# Reshaping a minibinder for a nuclear transport factor 2 family protein

The starting design is a helical minibinder of 65 residues, set against a nuclear transport factor 2 family protein from a Chloroflexota bacterium. All structures and binding outcomes here are computed predictions, not measurements.

Target sequence: MSVDDRLAILDRIARYSYAWDGRDSDAYAALFTEDGVFEVYTGGDEPVIHNEGRAAIHAWARSIHTGEDPGLRRHPPGEQTRHNQSGTIFDELGGDHARTRSMLLSARQGPDDAIPVPSTTGVYSDEWRRTPEGWRIARRTLRMDIPRAR

Starting design: SNADYANVFDDAEGLDDEEFEEYLLEKIKELAKKKGLSELDVVRKIAQANFEYVGRILYVYEKNQ

The binder's loop between helices 3 and 4 places Phe51 in a hydrophobic pocket formed by the target's Trp20, Val40, Ile49, Trp60, Ile64 and Met144. Target Arg73 forms a backbone-to-backbone hydrogen bond with binder Ala49 and a salt bridge with binder Asp10. Along helix 4, the binder's Val54, Leu58 and Tyr59 cover the target's Thr42, Met144, Ile146 and Pro147.

Each round makes substitutions in the best binder so far, called the reference, and is compared with it.

## Round 1: Ala3Ser/Ala49Leu/Glu62Tyr

What happens with Ala3Ser/Ala49Leu/Glu62Tyr? Computed binding goes down. Binder Ala3 and Glu62 only graze the target, whereas Ala49, ending helix 3, bonds to the backbone of target Arg73. Leucine may crowd that close approach, but the variant cannot be placed reliably, and no single substitution can be blamed.

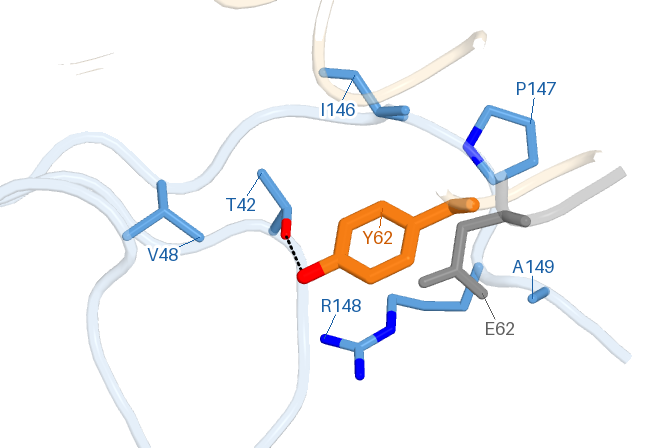
Glu62Tyr near target Pro147, Arg148 and Ala149, with the old side chain gray, the new one orange and target residues blue. Throughout, dashed lines are the polar contacts of just the one model drawn; the text counts only contacts that most of the models share.

## Round 2: Phe9Trp/Gln48Leu/Gly55Tyr

How does Phe9Trp/Gln48Leu/Gly55Tyr fare? It is computed to be unfavorable. In the reference, binder Phe9 rests on target Arg73, while Gln48 skims target Val48, Ile49 and Leu72, and Gly55 skims target Ile146. The larger rings may not fit, though without a dependable bound arrangement the cause stays open.

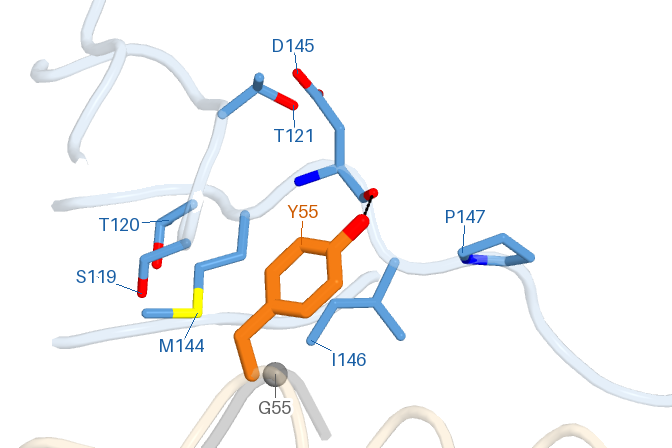
Gly55Tyr beside target Met144, Asp145, Ile146 and Pro147.

## Round 3: Ala49Gln

What does Ala49Gln do alone? It is expected to hurt. The model no longer settles on a convincing complex. Since alanine's hydrogen bond to target Arg73 runs between backbones, a longer side chain probably obstructs the approach that bond requires.

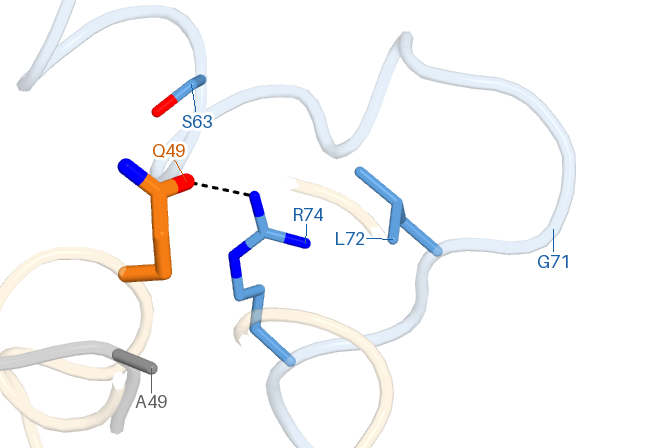
Ala49Gln with target Ser63, Gly71, Leu72 and Arg74.

## Round 4: Tyr59Ile

Does Tyr59Ile, on helix 4, make a difference? Computed binding stays about level, so tyrosine remains. Isoleucine lies against target Pro147 as the ring does, suggesting that either nonpolar surface serves. Elsewhere, binder Phe51 loses its packing with target Ile64.

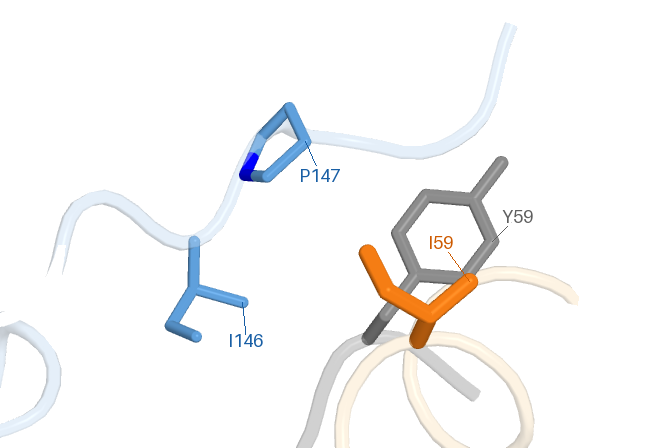
Tyr59Ile next to target Ile146 and Pro147.

## Round 5: Phe51Val/Leu58Val

What comes of shrinking side chains with Phe51Val/Leu58Val? Computed binding goes up, and this becomes the reference. Binder Val51 keeps contact with target Ile49, Trp60 and Ile64 but gives up Trp20, Val40 and Met144. Binder Val58 meets target Thr42 and Ile146, as leucine does. Phenylalanine may reach more of the pocket at the price of a strained fit, although the two substitutions are not separated.

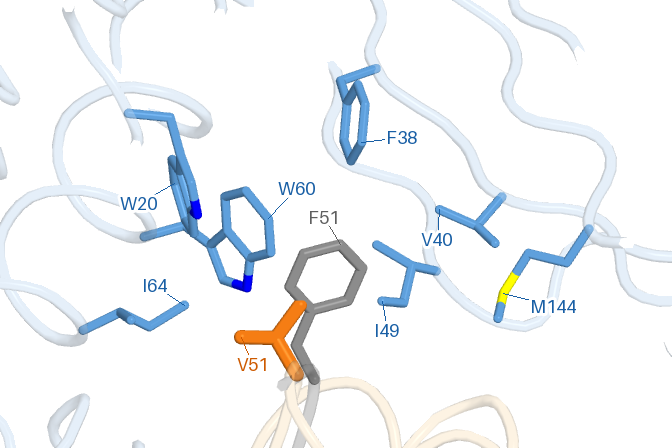
Phe51Val among target Trp20, Val40, Ile49, Trp60, Ile64 and Met144.

## Round 6: Ala49Phe/Asn50Met

How does the design respond to Ala49Phe/Asn50Met? The pair is computed to be unfavorable. Binder Ala49 and Asn50 both engage target Arg73, but neither replacement holds a lasting contact. The binder shifts, bringing its Gln48 to target Trp60 and its Val51 and Glu52 to target Trp20. These gains apparently cannot make up for the lost backbone bond and packing.

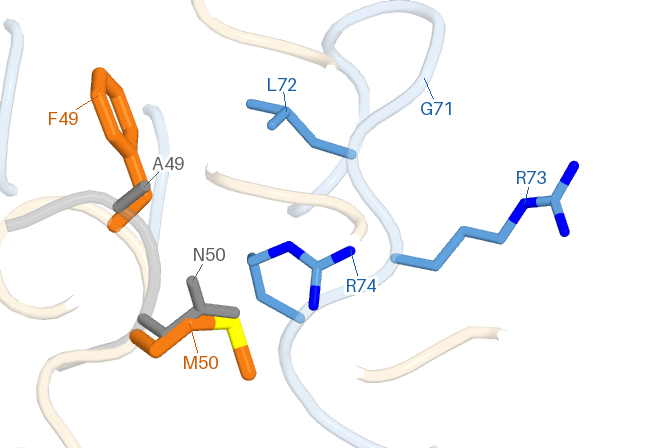
Ala49Phe/Asn50Met alongside target Gly71, Leu72, Arg73 and Arg74.

## Round 7: Phe9Met

What about Phe9Met, in helix 1? It is expected to help and is carried forward. By now binder Phe9 only brushes target Arg73, and methionine does the same, but neighboring binder Asp10 gains packing against that arginine. The flexible side chain may let its neighbor settle closer, an indirect effect the contacts only suggest.

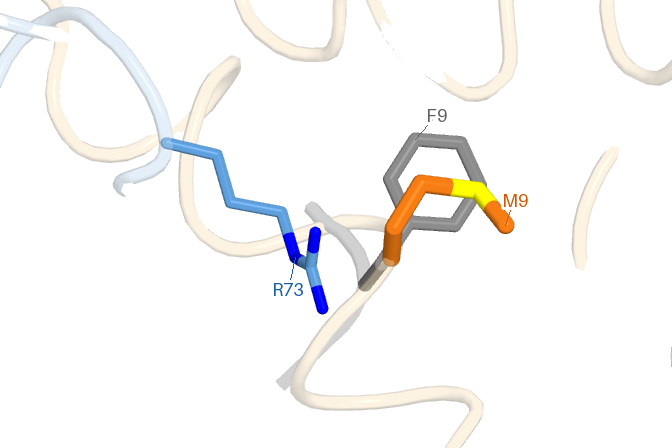
Phe9Met near target Arg73.

## Round 8: Ala47Ser/Glu52Asp/Tyr53Arg

Where does Ala47Ser/Glu52Asp/Tyr53Arg lead? It is computed to be roughly neutral and is not kept. Binder Asp52 forms a salt bridge with target Arg73 but sits near the negative target Glu79. Binder Arg53 pairs with that glutamate but approaches the positive target Arg73 and Arg108. Attraction and repulsion plausibly cancel, while binder position 47 stays marginal.

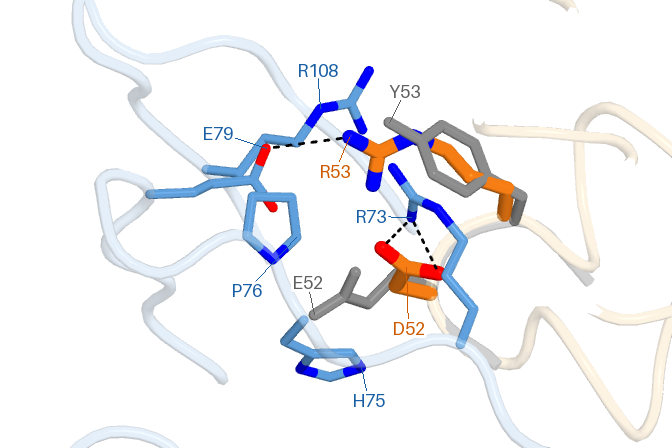
Glu52Asp/Tyr53Arg with target Arg73, His75, Glu79 and Arg108.

## Round 9: Lys35Glu/Leu40Lys/Val54Ile

What is the effect of Lys35Glu/Leu40Lys/Val54Ile? It is computed to be favorable, and all three join the reference. Binder Ile54 keeps valine's contact with target Met144 and extends to target Val48 and Ile49. Binder Arg44 gains a hydrogen bond to the backbone of target Pro47, and binder Gln48 settles against target Ile49. Fuller packing along this strand is a likely explanation, though binder positions 35 and 40, with no stable target contact, could contribute indirectly.

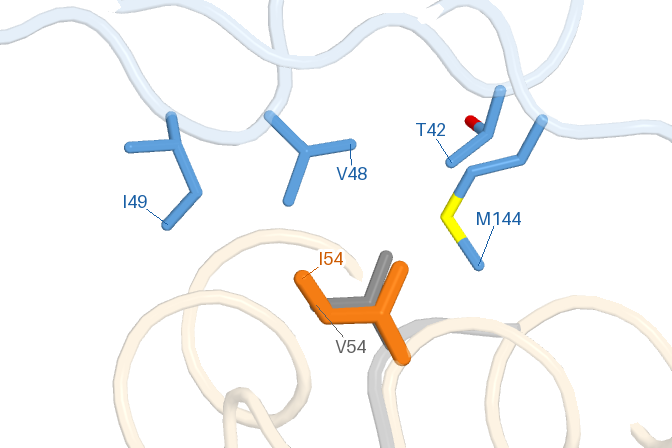
Val54Ile among target Thr42, Val48, Ile49 and Met144.

## Round 10: Glu62Lys

Does reversing a charge with Glu62Lys matter? Computed binding hardly moves, and glutamate stays. A salt bridge with target Arg148 gives way to a hydrogen bond with the backbone of target Thr42, seemingly an even trade.

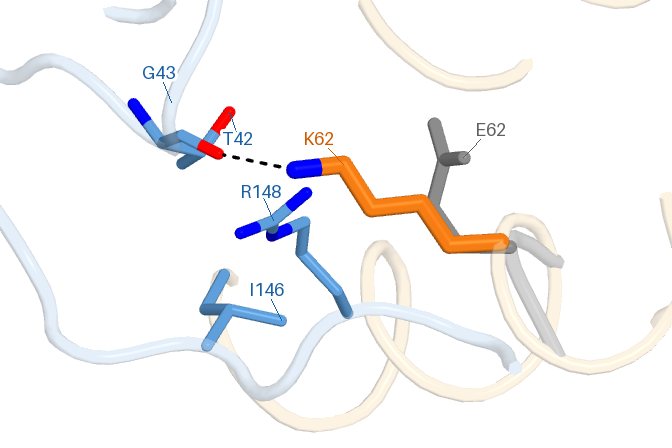
Glu62Lys with target Thr42, Gly43, Ile146 and Arg148.

## Round 11: Ala49His

How does Ala49His compare with the reference? Computed binding goes down. Histidine only grazes target Ser63, Ile64 and Arg74, and target Arg73 loses both the backbone bond and its salt bridge with binder Asp10. The binder moves, its Ala3 and Asn7 finding new contacts around target Gly71. Bulk at position 49 again appears to dislodge it.

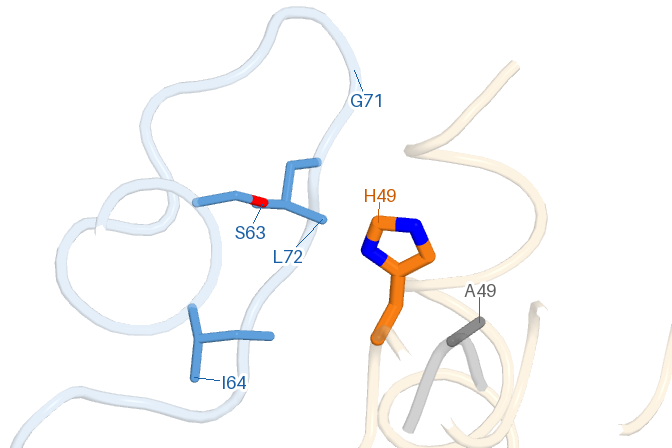
Ala49His beside target Ser63, Ile64, Gly71 and Leu72.

## Round 12: Asn50Glu/Val51Phe

What follows from Asn50Glu/Val51Phe in the loop? It is expected to hurt greatly. Yet binder Glu50 adds a salt bridge with target Arg73, and Phe51 reaches target Trp20 and Ile49 as well as Trp60 and Ile64. The contacts do not explain the drop. A strained ring would agree with round 5, but stripping water from the new charge could also be costly.

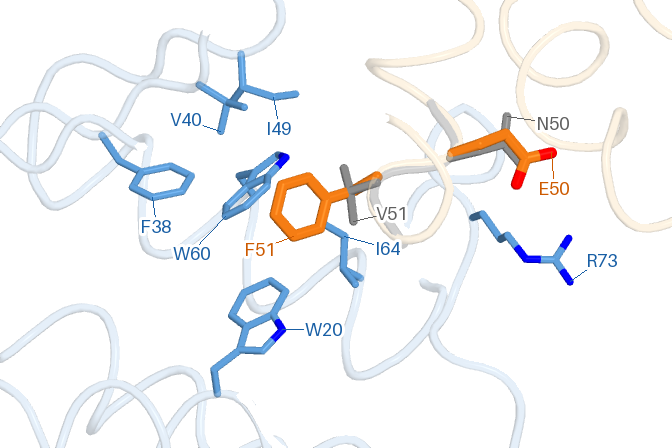
Asn50Glu/Val51Phe with target Trp20, Ile49, Trp60, Ile64 and Arg73.

## Round 13: Ala3Ser/Val51Ser/Tyr59Leu

How does Ala3Ser/Val51Ser/Tyr59Leu turn out? It is computed to be unfavorable. Binder Ser51 scarcely reaches target Trp60 and Ile64, where valine packs, and Leu59 keeps target Ile146 but loses Pro147. Binder position 3 remains peripheral. A small polar group in a hydrophobic pocket is a plausible cause, though not isolated, and new salt bridges to target Glu46 and Arg108 do not rescue the design.

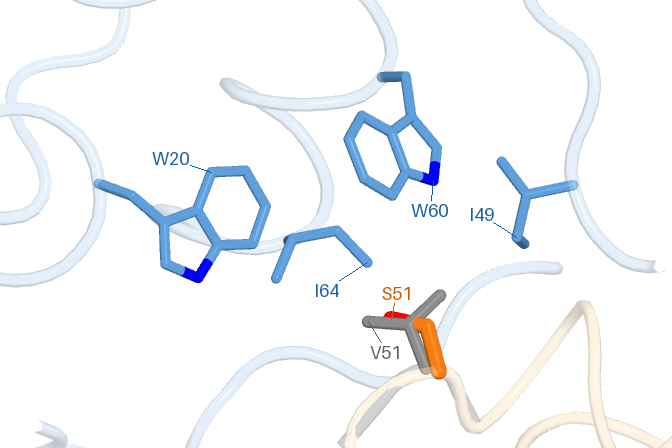
Val51Ser among target Trp20, Ile49, Trp60 and Ile64.

## Round 14: Tyr59Trp

What does the larger ring of Tyr59Trp bring? Computed binding is essentially unchanged, and the reference stands. Tryptophan still leans on target Ile146 and exchanges packing on target Pro147 for a hydrogen bond to its backbone, apparently of similar worth.

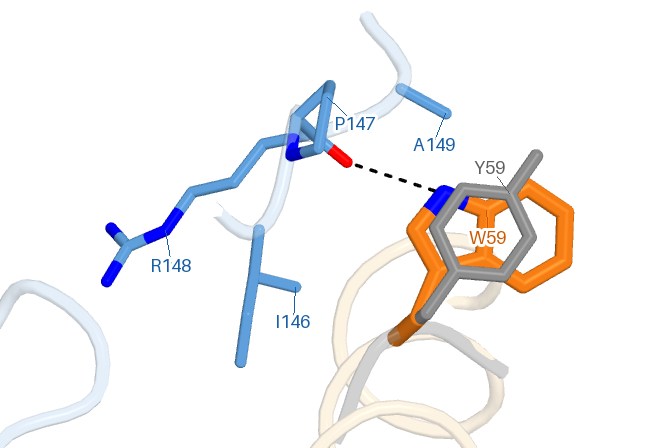
Tyr59Trp near target Ile146, Pro147, Arg148 and Ala149.

## Round 15: Ala3Met

And Ala3Met, near the start of helix 1? It is expected to make little difference and is left out. Methionine packs against target Pro70, whereas alanine only brushes that proline and target Gly71. This contact at the rim may be too exposed to add much.

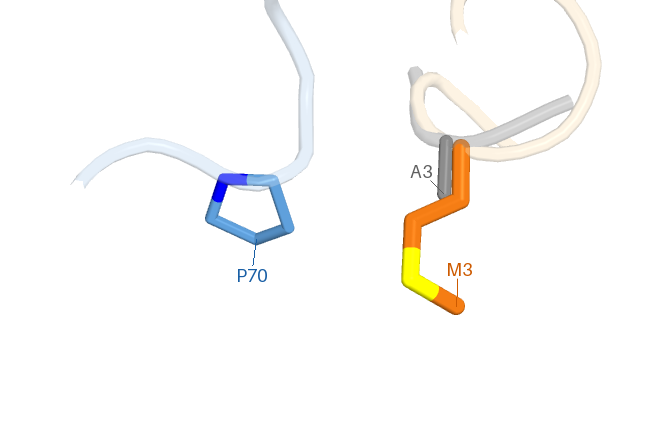
Ala3Met beside target Pro70.

## Round 16: Ala3Asp/Glu62Phe

What changes with Ala3Asp/Glu62Phe? Computed binding holds about steady, so neither is adopted. Binder Asp3 gains packing with target Pro70, and Phe62 lies against target Arg148 in place of a salt bridge. Both positions seem to tolerate quite different chemistry.

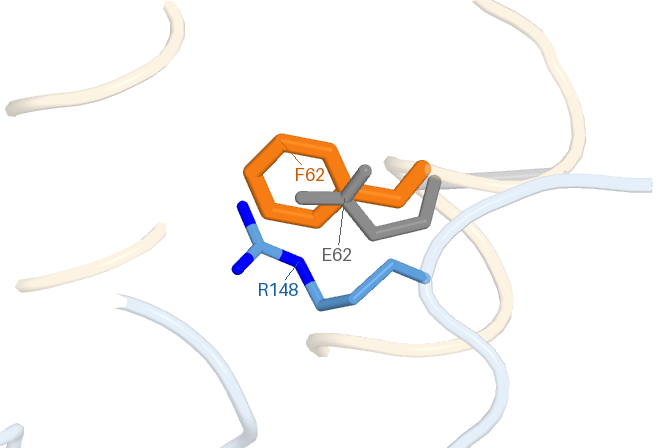
Glu62Phe next to target Arg148.

## The resulting design

The best design is the reference from round 9, carrying Phe9Met/Lys35Glu/Leu40Lys/Phe51Val/Val54Ile/Leu58Val. Its predicted binding is far better than that of the start, and its interface is modelled with confidence.

Final sequence: SNADYANVMDDAEGLDDEEFEEYLLEKIKELAKKEGLSEKDVVRKIAQANVEYIGRIVYVYEKNQ

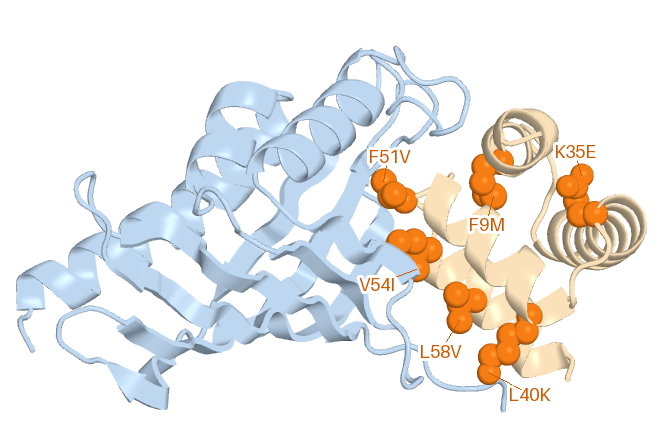
The whole final complex, with the target pale blue, the binder pale orange and side chains that differ from the start as orange spheres.

## What does this target want from a binder?

The predictions favor a close hold on target Arg73, through the backbone of binder Ala49, an acidic Asp10 and packing from Asn50 and Tyr53. Nearby, flexible methionine is preferred to phenylalanine at binder position 9.

They also favor moderately sized, branched hydrophobic side chains: binder Val51 against target Trp60 and Ile64, Ile54 against target Val48, Ile49 and Met144, and Val58 against target Thr42 and Ile146. Each arrives with other substitutions, so their individual shares are uncertain. Binder Arg44 and Gln48 add hydrogen bonds to the target backbone at Pro47 and Val48. Binder position 59 accepts several large, mostly nonpolar residues, while positions 3 and 62 appear permissive.

The clearest thing to avoid is bulk at binder position 49, where every design with a larger residue is predicted to bind less well. Phenylalanine and serine at binder position 51 also look unfavorable, and rearranging charges beside the target's mixed patch of Arg73, Glu79 and Arg108 brings no computed gain. For this target, the predictions favor a comfortable fit over simply adding contacts.